# Design review: a helical minibinder for a Hoeflea SufE family protein

The target is a SufE family protein from an unclassified Hoeflea, part of a family that relays sulfur for iron–sulfur cluster assembly.

Target sequence: MSKLQTIIDDFEYLDDWEDRYRYLIEIGKALPEMPKSEQIDENKVKGCASQVWLVAETKPGDPGDPVMIYRGDSDAHIVRGLVAIVLAATSGEKASAVENLDETALMSRLGLGEHLSTQRANGLRSMVMRIKAHAAAARAAA

The site, as modelled, includes a helical face from Glu18 to Lys29, the loop from Cys48 to Gln51, a loop running into a helix from Asp75 to Val79, and the stretch from Ser117 to Arg120.

The 91-residue starting binder: GQKELLEEFVAKLEALVAEYKKKKGSDILDPYLERLKEIAEANTESSGEEFYKTILLLVKAAIDVGAYRWAVQFGDIADEFAVAYRELPAQ

Modelled complex:
Amino acid sequence: MSKLQTIIDDFEYLDDWEDRYRYLIEIGKALPEMPKSEQIDENKVKGCASQVWLVAETKPGDPGDPVMIYRGDSDAHIVRGLVAIVLAATSGEKASAVENLDETALMSRLGLGEHLSTQRANGLRSMVMRIKAHAAAARAAA
Amino acid sequence: GQKELLEEFVAKLEALVAEYKKKKGSDILDPYLERLKEIAEANTESSGEEFYKTILLLVKAAIDVGAYRWAVQFGDIADEFAVAYRELPAQ
């Protein structure tokens, strides 16, 4: 029972675009707000049209494969929903699984590939690239 | 330059706000469009940042009234504007 599977199931149930957009916005509203002290350039994801911040931590896991914990935020309501989806796919997962995330397959599974603007699709890829870089660094340090 | 970019995006946003007004019979989004026009007319050094932030307020206003399709469309335009503004030649 994962947050990601719940999101996938809900999107599959909602086949109307108005309802899917509403759901995306609602899961973004539920995303915990990042403290202003963490909304700094060091945490900012480059390549996003809106402002996006990510913080990564690790927890003990299998030898050489720590568990990744991510938190994120954005100043754009729609993008907060995308952040929530990406975190659902990655936070709490082994670093190796995070490195292997296929964000294109994820967007296709959710039916978002045709309905994201070019800027949002690029921003999502930038977020995932940043998340994978954190996971790779965590594995190297382990 | 900046003036032409602001006017271009006012036109895009005006079309969507007009569609909302026609379909929903409400002028609740009109004040945001009026503010965007004022920012474009003023065309100051801070107009780009003010314009972007005001589009985000329009997105929130659309969300608040349950107009989620418009909220996404306004948000798409905000992203497009931010990229285009960032790419303007130095003035």
């Amino acid at each position: 029972m994962s947050k990601l599977q719940t999101i996938i199931d809900d999107f599959e149930y909602l086949d109307d675009w108005e309802d899917r957009y509403r759901y995306l916005i609602e899961i973004g509203k539920a995303l915990p707000e990042m403290p202003k002290s963490e909304q700094i350039d060091e945490n900012k994801v480059k390549g996003c049209a809106s402002q996006v911040w990510l913080v990564a931590e690790t927890k003990p896991g299998d030898p050489g494969d720590p568990v990744m914990i991510y938190r994120g935020d954005s100043d754009a309501h729609i993008v907060r929903g995308l952040v929530a989806i990406v975190l659902a796919a990655t936070s709490g997962e082994k670093a190796s699984a995070v490195e292997n995330l296929d964000e294109t397959a994820l967007m296709s599974r959710l039916g978002l590939g045709e309905h994201l603007s070019t800027q949002r699709a690029n921003g999502l890829r930038s977020m995932v690239m940043r998340i994978k870089a954190h996971a790779a660094a965590a594995r190297a340090a382990a | 330059g900046q003036k032409e970019l602001l006017e271009e995006f006012v036109a895009k946003l005006e079309a969507l706000v007009a569609e909302y007004k026609k379909k929903k019979g409400s002028d609740i989004l009109d004040p945001y469009l009026e503010r965007l026009k004022e920012i474009a007319e003023a065309n100051t050094e801070s107009s780009g940042e003010e314009f972007y932030k005001t589009i985000l307020l329009l997105v929130k206003a659309a969300i608040d009234v349950g107009a989620y399709r418009w909220a996404v469309q306004f948000g798409d335009i905000a992203d497009e504007f931010a990229v285009a503004y960032r790419e303007l030649p130095a003035q």

All structures and binding outcomes here are computed predictions, not measurements. Each variant is built on and compared with the baseline, the best design up to that point. At first this is the starting binder, which cannot be placed reliably on the target.

## Binder helices 3 and 4

The first variant puts phenylalanine in place of binder Arg69, and the predicted verdict is an impaired binder. An aromatic ring replaces a positive charge on helix 4, but neither version docks convincingly, so no contact explains the decline.

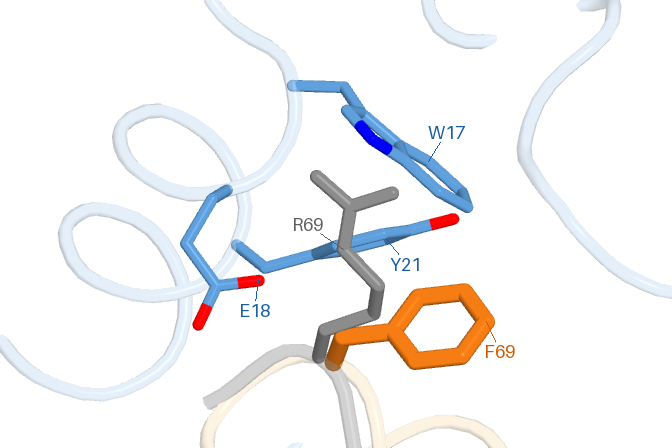
Phenylalanine in place of Arg69 with target Trp17, Glu18 and Tyr21; close-ups show old side chains in gray, new ones in orange and target residues in blue. Each close-up shows one of several predicted models, with close polar atoms joined by dashes; the text goes by what most predictions agree on, which may be fewer bonds.

For isoleucine in place of binder Arg86, the computed outcome is a loss. This trades a charge farther along helix 4 for a branched hydrocarbon, and the binder's placement stays uncertain.

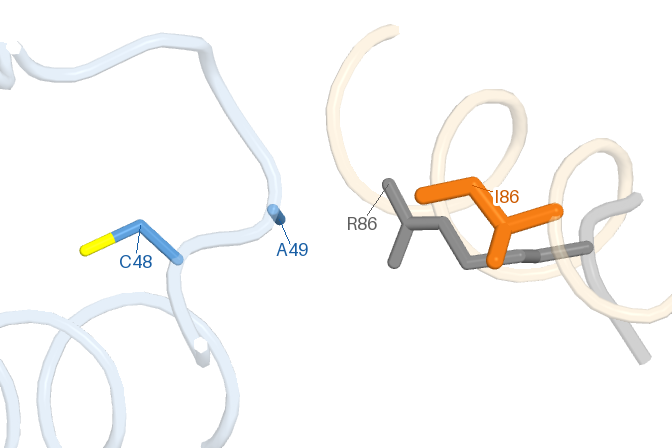
Isoleucine in place of Arg86, with target Cys48 and Ala49.

With threonine in place of binder Ile63, predicted engagement fades. Helix 3 gets a smaller, more polar side chain, but there is no dependable interface against which to interpret it.

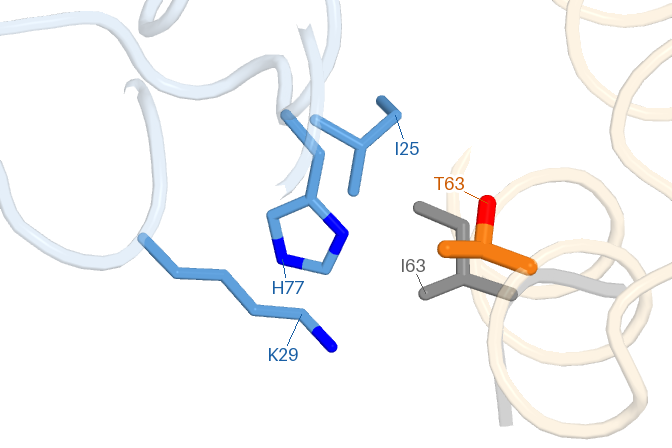
Threonine in place of Ile63, with target Ile25, Lys29 and His77.

Once the binder has leucine in place of Val59 and alanine in place of Val72, expected affinity is lower. Bulk is added to helix 3 and removed from helix 4. The complex remains undefined, and neither substitution can be singled out.

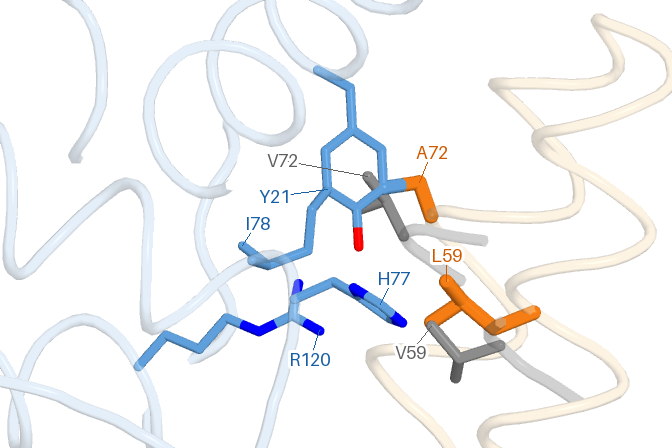
Leucine in place of Val59 and alanine in place of Val72, with target Tyr21, His77, Ile78 and Arg120.

Tyrosine in place of binder Leu56, together with leucine in place of loop residue Ala67, brings no real change in predicted binding. Both side chains grow without settling the binder's position, and the starting design remains the baseline.

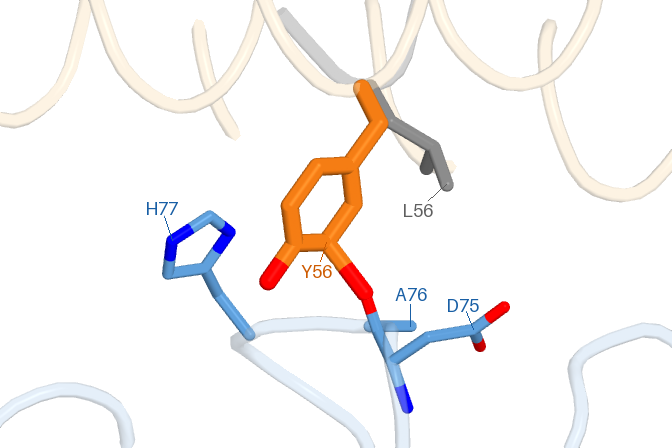
Tyrosine in place of Leu56, with target Asp75, Ala76 and His77.

## Around target Asp75 to Val79

The verdict on arginine in place of binder Tyr52 is a greatly improved binder, by prediction. A credible complex now appears, with the helix 3 arginine lying against target Gln51 and forming a salt bridge with target Asp75. Tyrosine cannot supply that complementary charge, which plausibly helps fix the binder's orientation. This variant becomes the baseline.

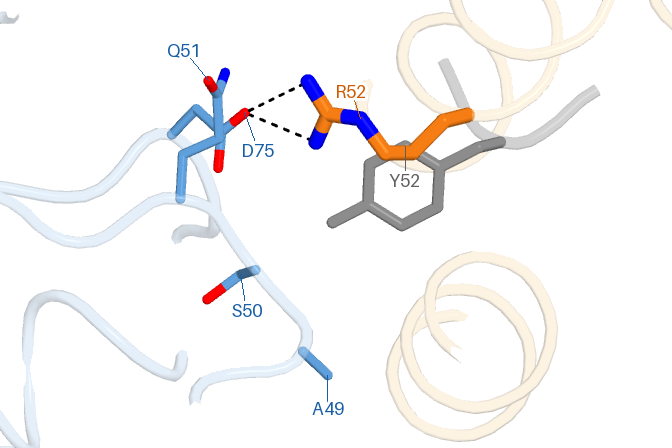
Arginine in place of Tyr52, with target Ala49, Ser50, Gln51 and Asp75.

For glutamate in place of binder Gly75, the computed outcome is a large gain. The helix 4 glycine only grazes target Arg120. Glutamate reaches target Ala76, His77 and Ile78 and hydrogen-bonds to the backbone of His77, Ile78 and Val79. These three residues begin a helix, where exposed amide groups typically welcome a negative charge, so the carboxylate probably acts as a cap.

Binder Val59 also comes to rest on target His77, and binder Val72 on target Ile78, while Arg52 loses its contact with target Gln51. Glu75 joins Arg52 in the baseline.

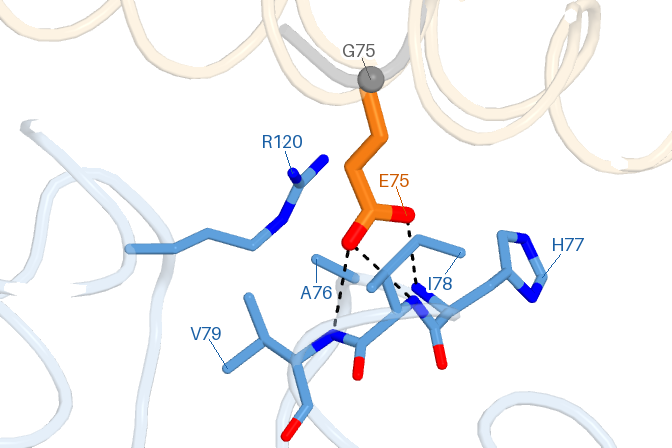
Glutamate in place of Gly75, with target Ala76, His77, Ile78, Val79 and Arg120.

With alanine in place of binder Val59 and glutamine in place of binder Arg86, predicted engagement weakens. Valine's contact with target His77 disappears, as do arginine's hydrogen bonds to the backbone of target Cys48 and Ala49. Neither shorter replacement holds a steady contact, and either could be responsible. Binder Glu75 also exchanges its bond to the target Val79 backbone for one to His77, and a new salt bridge from binder Arg69 to target Glu18 does not make up the difference.

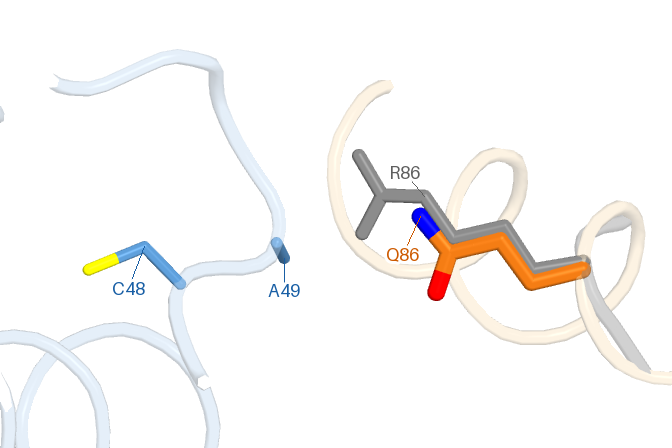
Glutamine in place of Arg86, with target Cys48 and Ala49.

Once leucine is in place of binder Glu75, expected affinity is far lower. The binder no longer has a reliable position on the target. Leucine offers similar bulk but cannot accept hydrogen bonds, suggesting that filling this space is not enough.

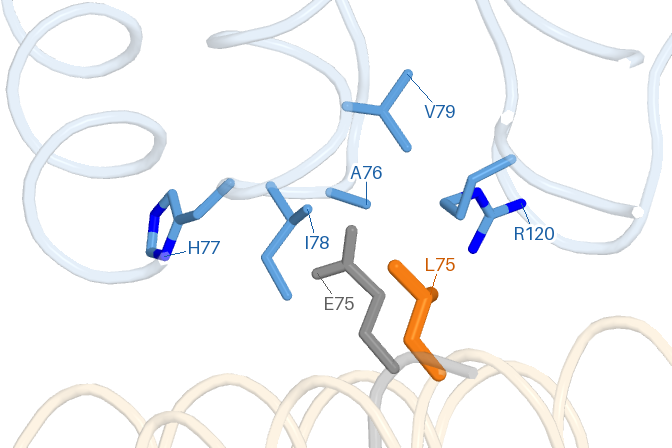
Leucine in place of Glu75, with target Ala76, His77, Ile78, Val79 and Arg120.

Tryptophan in place of binder Val59 produces a large loss of predicted binding. The ring still touches target His77, but binder Arg52 loses its salt bridge to target Asp75, and binder Leu56 leaves target Asp75 and Ala76. Helix 4 picks up contacts with target Glu18, Ser50 and Arg120, to no net benefit. The bulky indole may be levering helix 3 away.

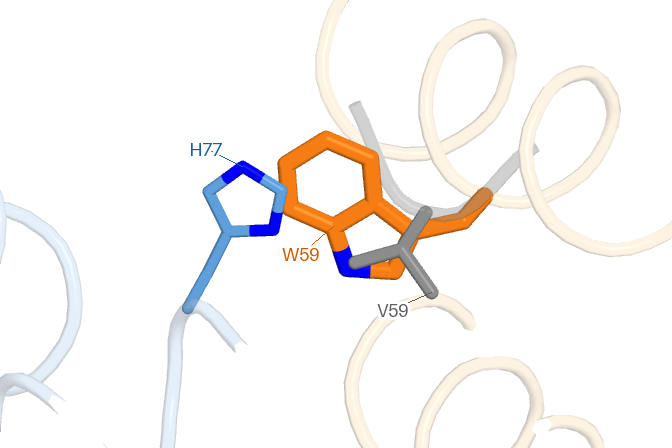
Tryptophan in place of Val59, with target His77.

## The target's Arg22 face and the neighboring His77 region

The variant with aspartate in place of binder Tyr68 and threonine in place of binder Val83 is predicted to be an impaired binder. Tyrosine lies against target Arg22 and Ile25 and hydrogen-bonds to Arg22. Aspartate keeps both neighbors and forms a salt bridge with the arginine, while position 83 only brushes target Ala49 and Gln119 in either form. The ring's broad surface may be worth more than the charge pair, though the two substitutions are not tested separately.

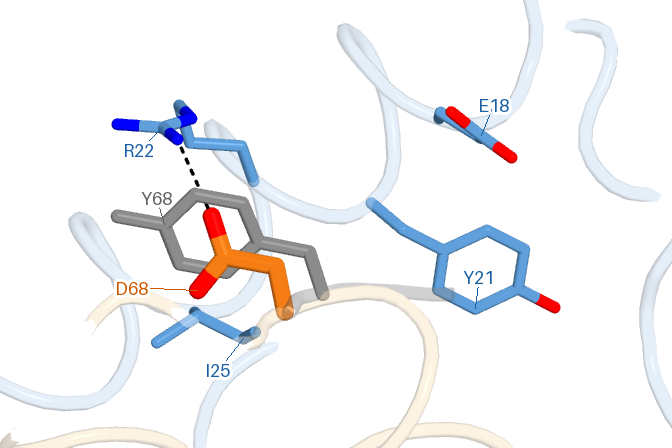
Aspartate in place of Tyr68, with target Glu18, Tyr21, Arg22 and Ile25.

For glutamine in place of binder Glu75, the modelled outcome is a loss. Glutamine has the same reach, yet it keeps only the contact with target Ile78 and none of the backbone hydrogen bonds. Binder Val59 and Val72 also slip off target His77 and Ile78, although contacts appear with target Glu18, Ala49 and Gln51. A neutral amide seems a poor stand-in for the carboxylate.

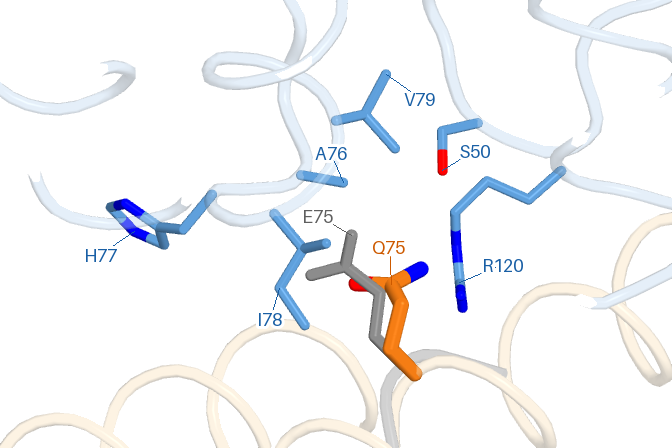
Glutamine in place of Glu75, with target Ser50, Ala76, His77, Ile78, Val79 and Arg120.

With isoleucine in place of binder Val59, predicted engagement falls sharply. Position 59 still meets target His77, but binder Lys60 loses that residue, and binder Leu56 loses target Asp75 and Ala76. The resemblance to the tryptophan variant suggests a fit too tight for even one extra carbon.

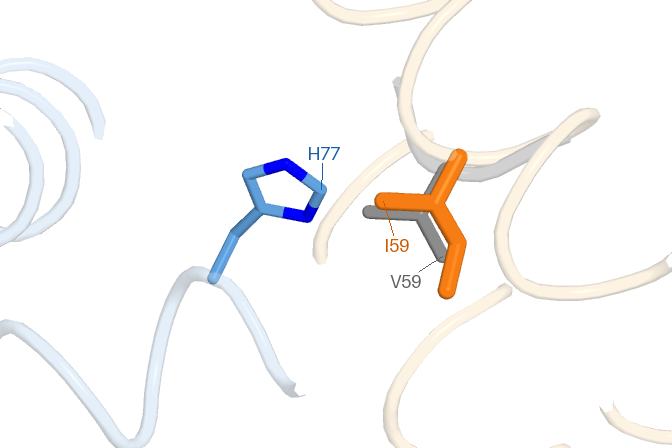
Isoleucine in place of Val59, with target His77.

Once isoleucine is in place of binder Leu56, expected affinity is essentially unchanged. The isomer keeps target Ala76 but lets go of Asp75, while binder Glu75 gains contact with target Arg120. This position appears less sensitive to shape than position 59. The baseline keeps leucine.

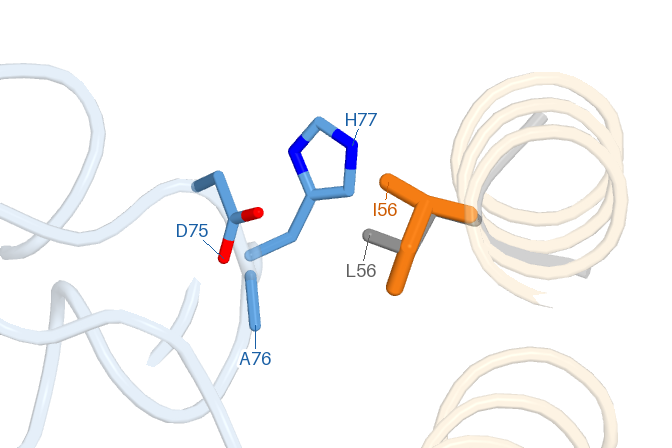
Isoleucine in place of Leu56, with target Asp75, Ala76 and His77.

Methionine in place of binder Ile63 makes no real difference to computed binding. Both side chains sit against target Ile25 and His77, so a branched or a flexible hydrophobic group seems to serve. Isoleucine stays.

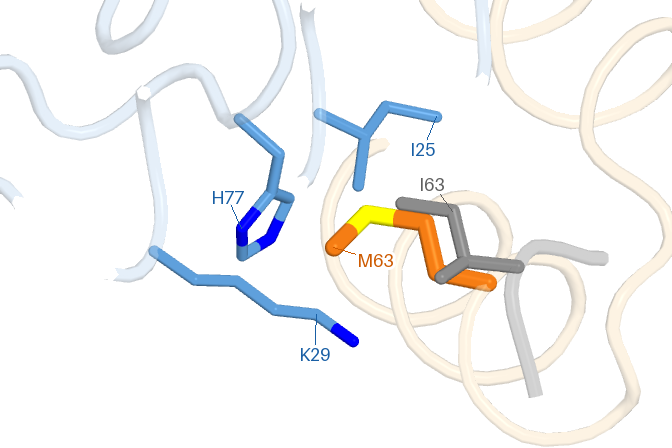
Methionine in place of Ile63, with target Ile25, Lys29 and His77.

## Helix 4, from target Glu18 to Arg120

The predicted verdict on tryptophan in place of binder Glu75, with tyrosine in place of binder Asp76, is a severely impaired binder. The complex is no longer well defined. Aromatic rings replace both the carboxylate that holds the target backbone and the one that pairs with target Arg120. Losing Glu75 may be enough, as the leucine variant suggests, so the importance of Asp76 remains open.

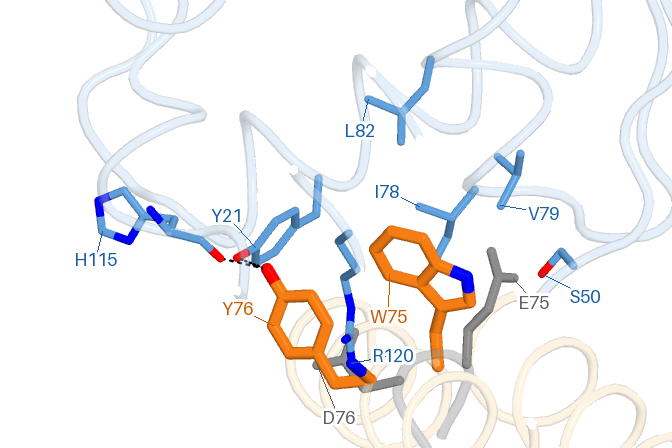
Tryptophan in place of Glu75 and tyrosine in place of Asp76, with target Tyr21, Ser50, Ile78, Val79 and Arg120.

For isoleucine in place of binder Val72 and asparagine in place of binder Glu75, the computed outcome is a large loss. Position 72 shifts from target Tyr21 and Ile78 to Trp17 and Tyr21. Asparagine, shorter than glutamate and neutral, touches only target Ile78 and makes no backbone hydrogen bonds, and binder Val59 leaves target His77. The pattern resembles the glutamine variant, though Ile72 may add to the cost.

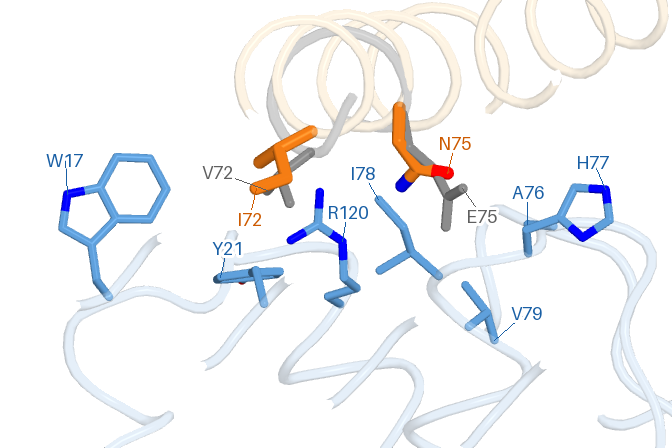
Isoleucine in place of Val72 and asparagine in place of Glu75, with target Trp17, Tyr21, Ala76, His77, Ile78, Val79 and Arg120.

With threonine in place of binder Arg69 and glutamate in place of binder Asp79, predicted engagement strengthens. Arginine makes only glancing contact with target Glu18, whereas threonine hydrogen-bonds to it through both side chain and backbone. Binder Tyr68 adds a backbone bond to the same residue.

Glu79 keeps aspartate's contacts with target Ala49 and Gln119. It also hydrogen-bonds to the side chain and backbone of target Ser50 and forms a salt bridge with target Arg120, probably thanks to its extra methylene. Both positions gain interactions, so the credit cannot be divided. Both substitutions are carried forward.

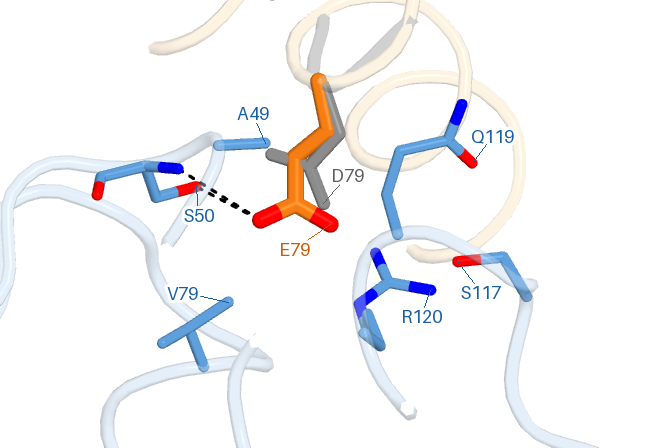
Glutamate in place of Asp79, with target Ala49, Ser50, Val79, Ser117, Gln119 and Arg120.

## What the target wants from a binder

The best design overall carries Arg52, Thr69, Glu75 and Glu79. It has a confidently modelled interface and is predicted to bind far better than the starting design.

Its sequence: GQKELLEEFVAKLEALVAEYKKKKGSDILDPYLERLKEIAEANTESSGEEFRKTILLLVKAAIDVGAYTWAVQFEDIAEEFAVAYRELPAQ

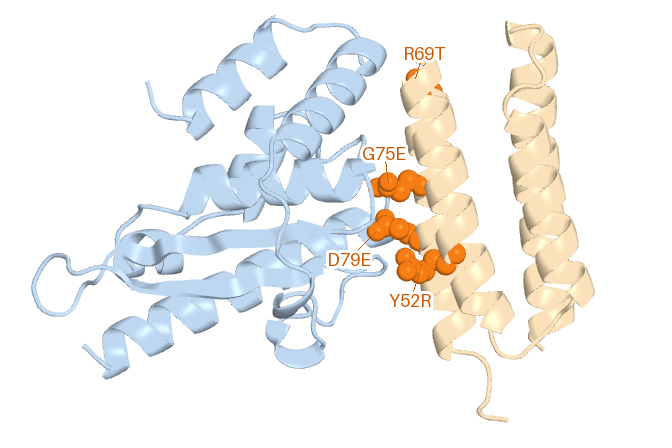
The whole final complex, with the target in pale blue, the binder in pale orange and side chains that differ from the start as orange spheres.

The predictions favor two charged anchors on the binder: glutamate at 75, for the backbone of target His77 to Val79, and arginine at 52, opposite target Asp75. Binder Asp76 and Glu79 join Glu75 in pairing with target Arg120, and Glu79 also reaches target Ser50. At the two ends of the helix 4 contact, binder Thr69 bonds to target Glu18 and binder Arg86 to the backbone of target Ala49. Evidence for these supporting residues comes mostly from paired substitutions.

The favored nonpolar contacts are closely fitted. Binder Val59 meets target His77, Val72 rests on target Tyr21 and Ile78, and Tyr68 covers target Arg22 and Ile25. There is some latitude at binder position 56, which accepts leucine or isoleucine, and at 63, which accepts isoleucine or methionine.

Above all, the predictions argue against enlarging binder Val59 or replacing binder Glu75 with a neutral side chain, whether polar or hydrophobic.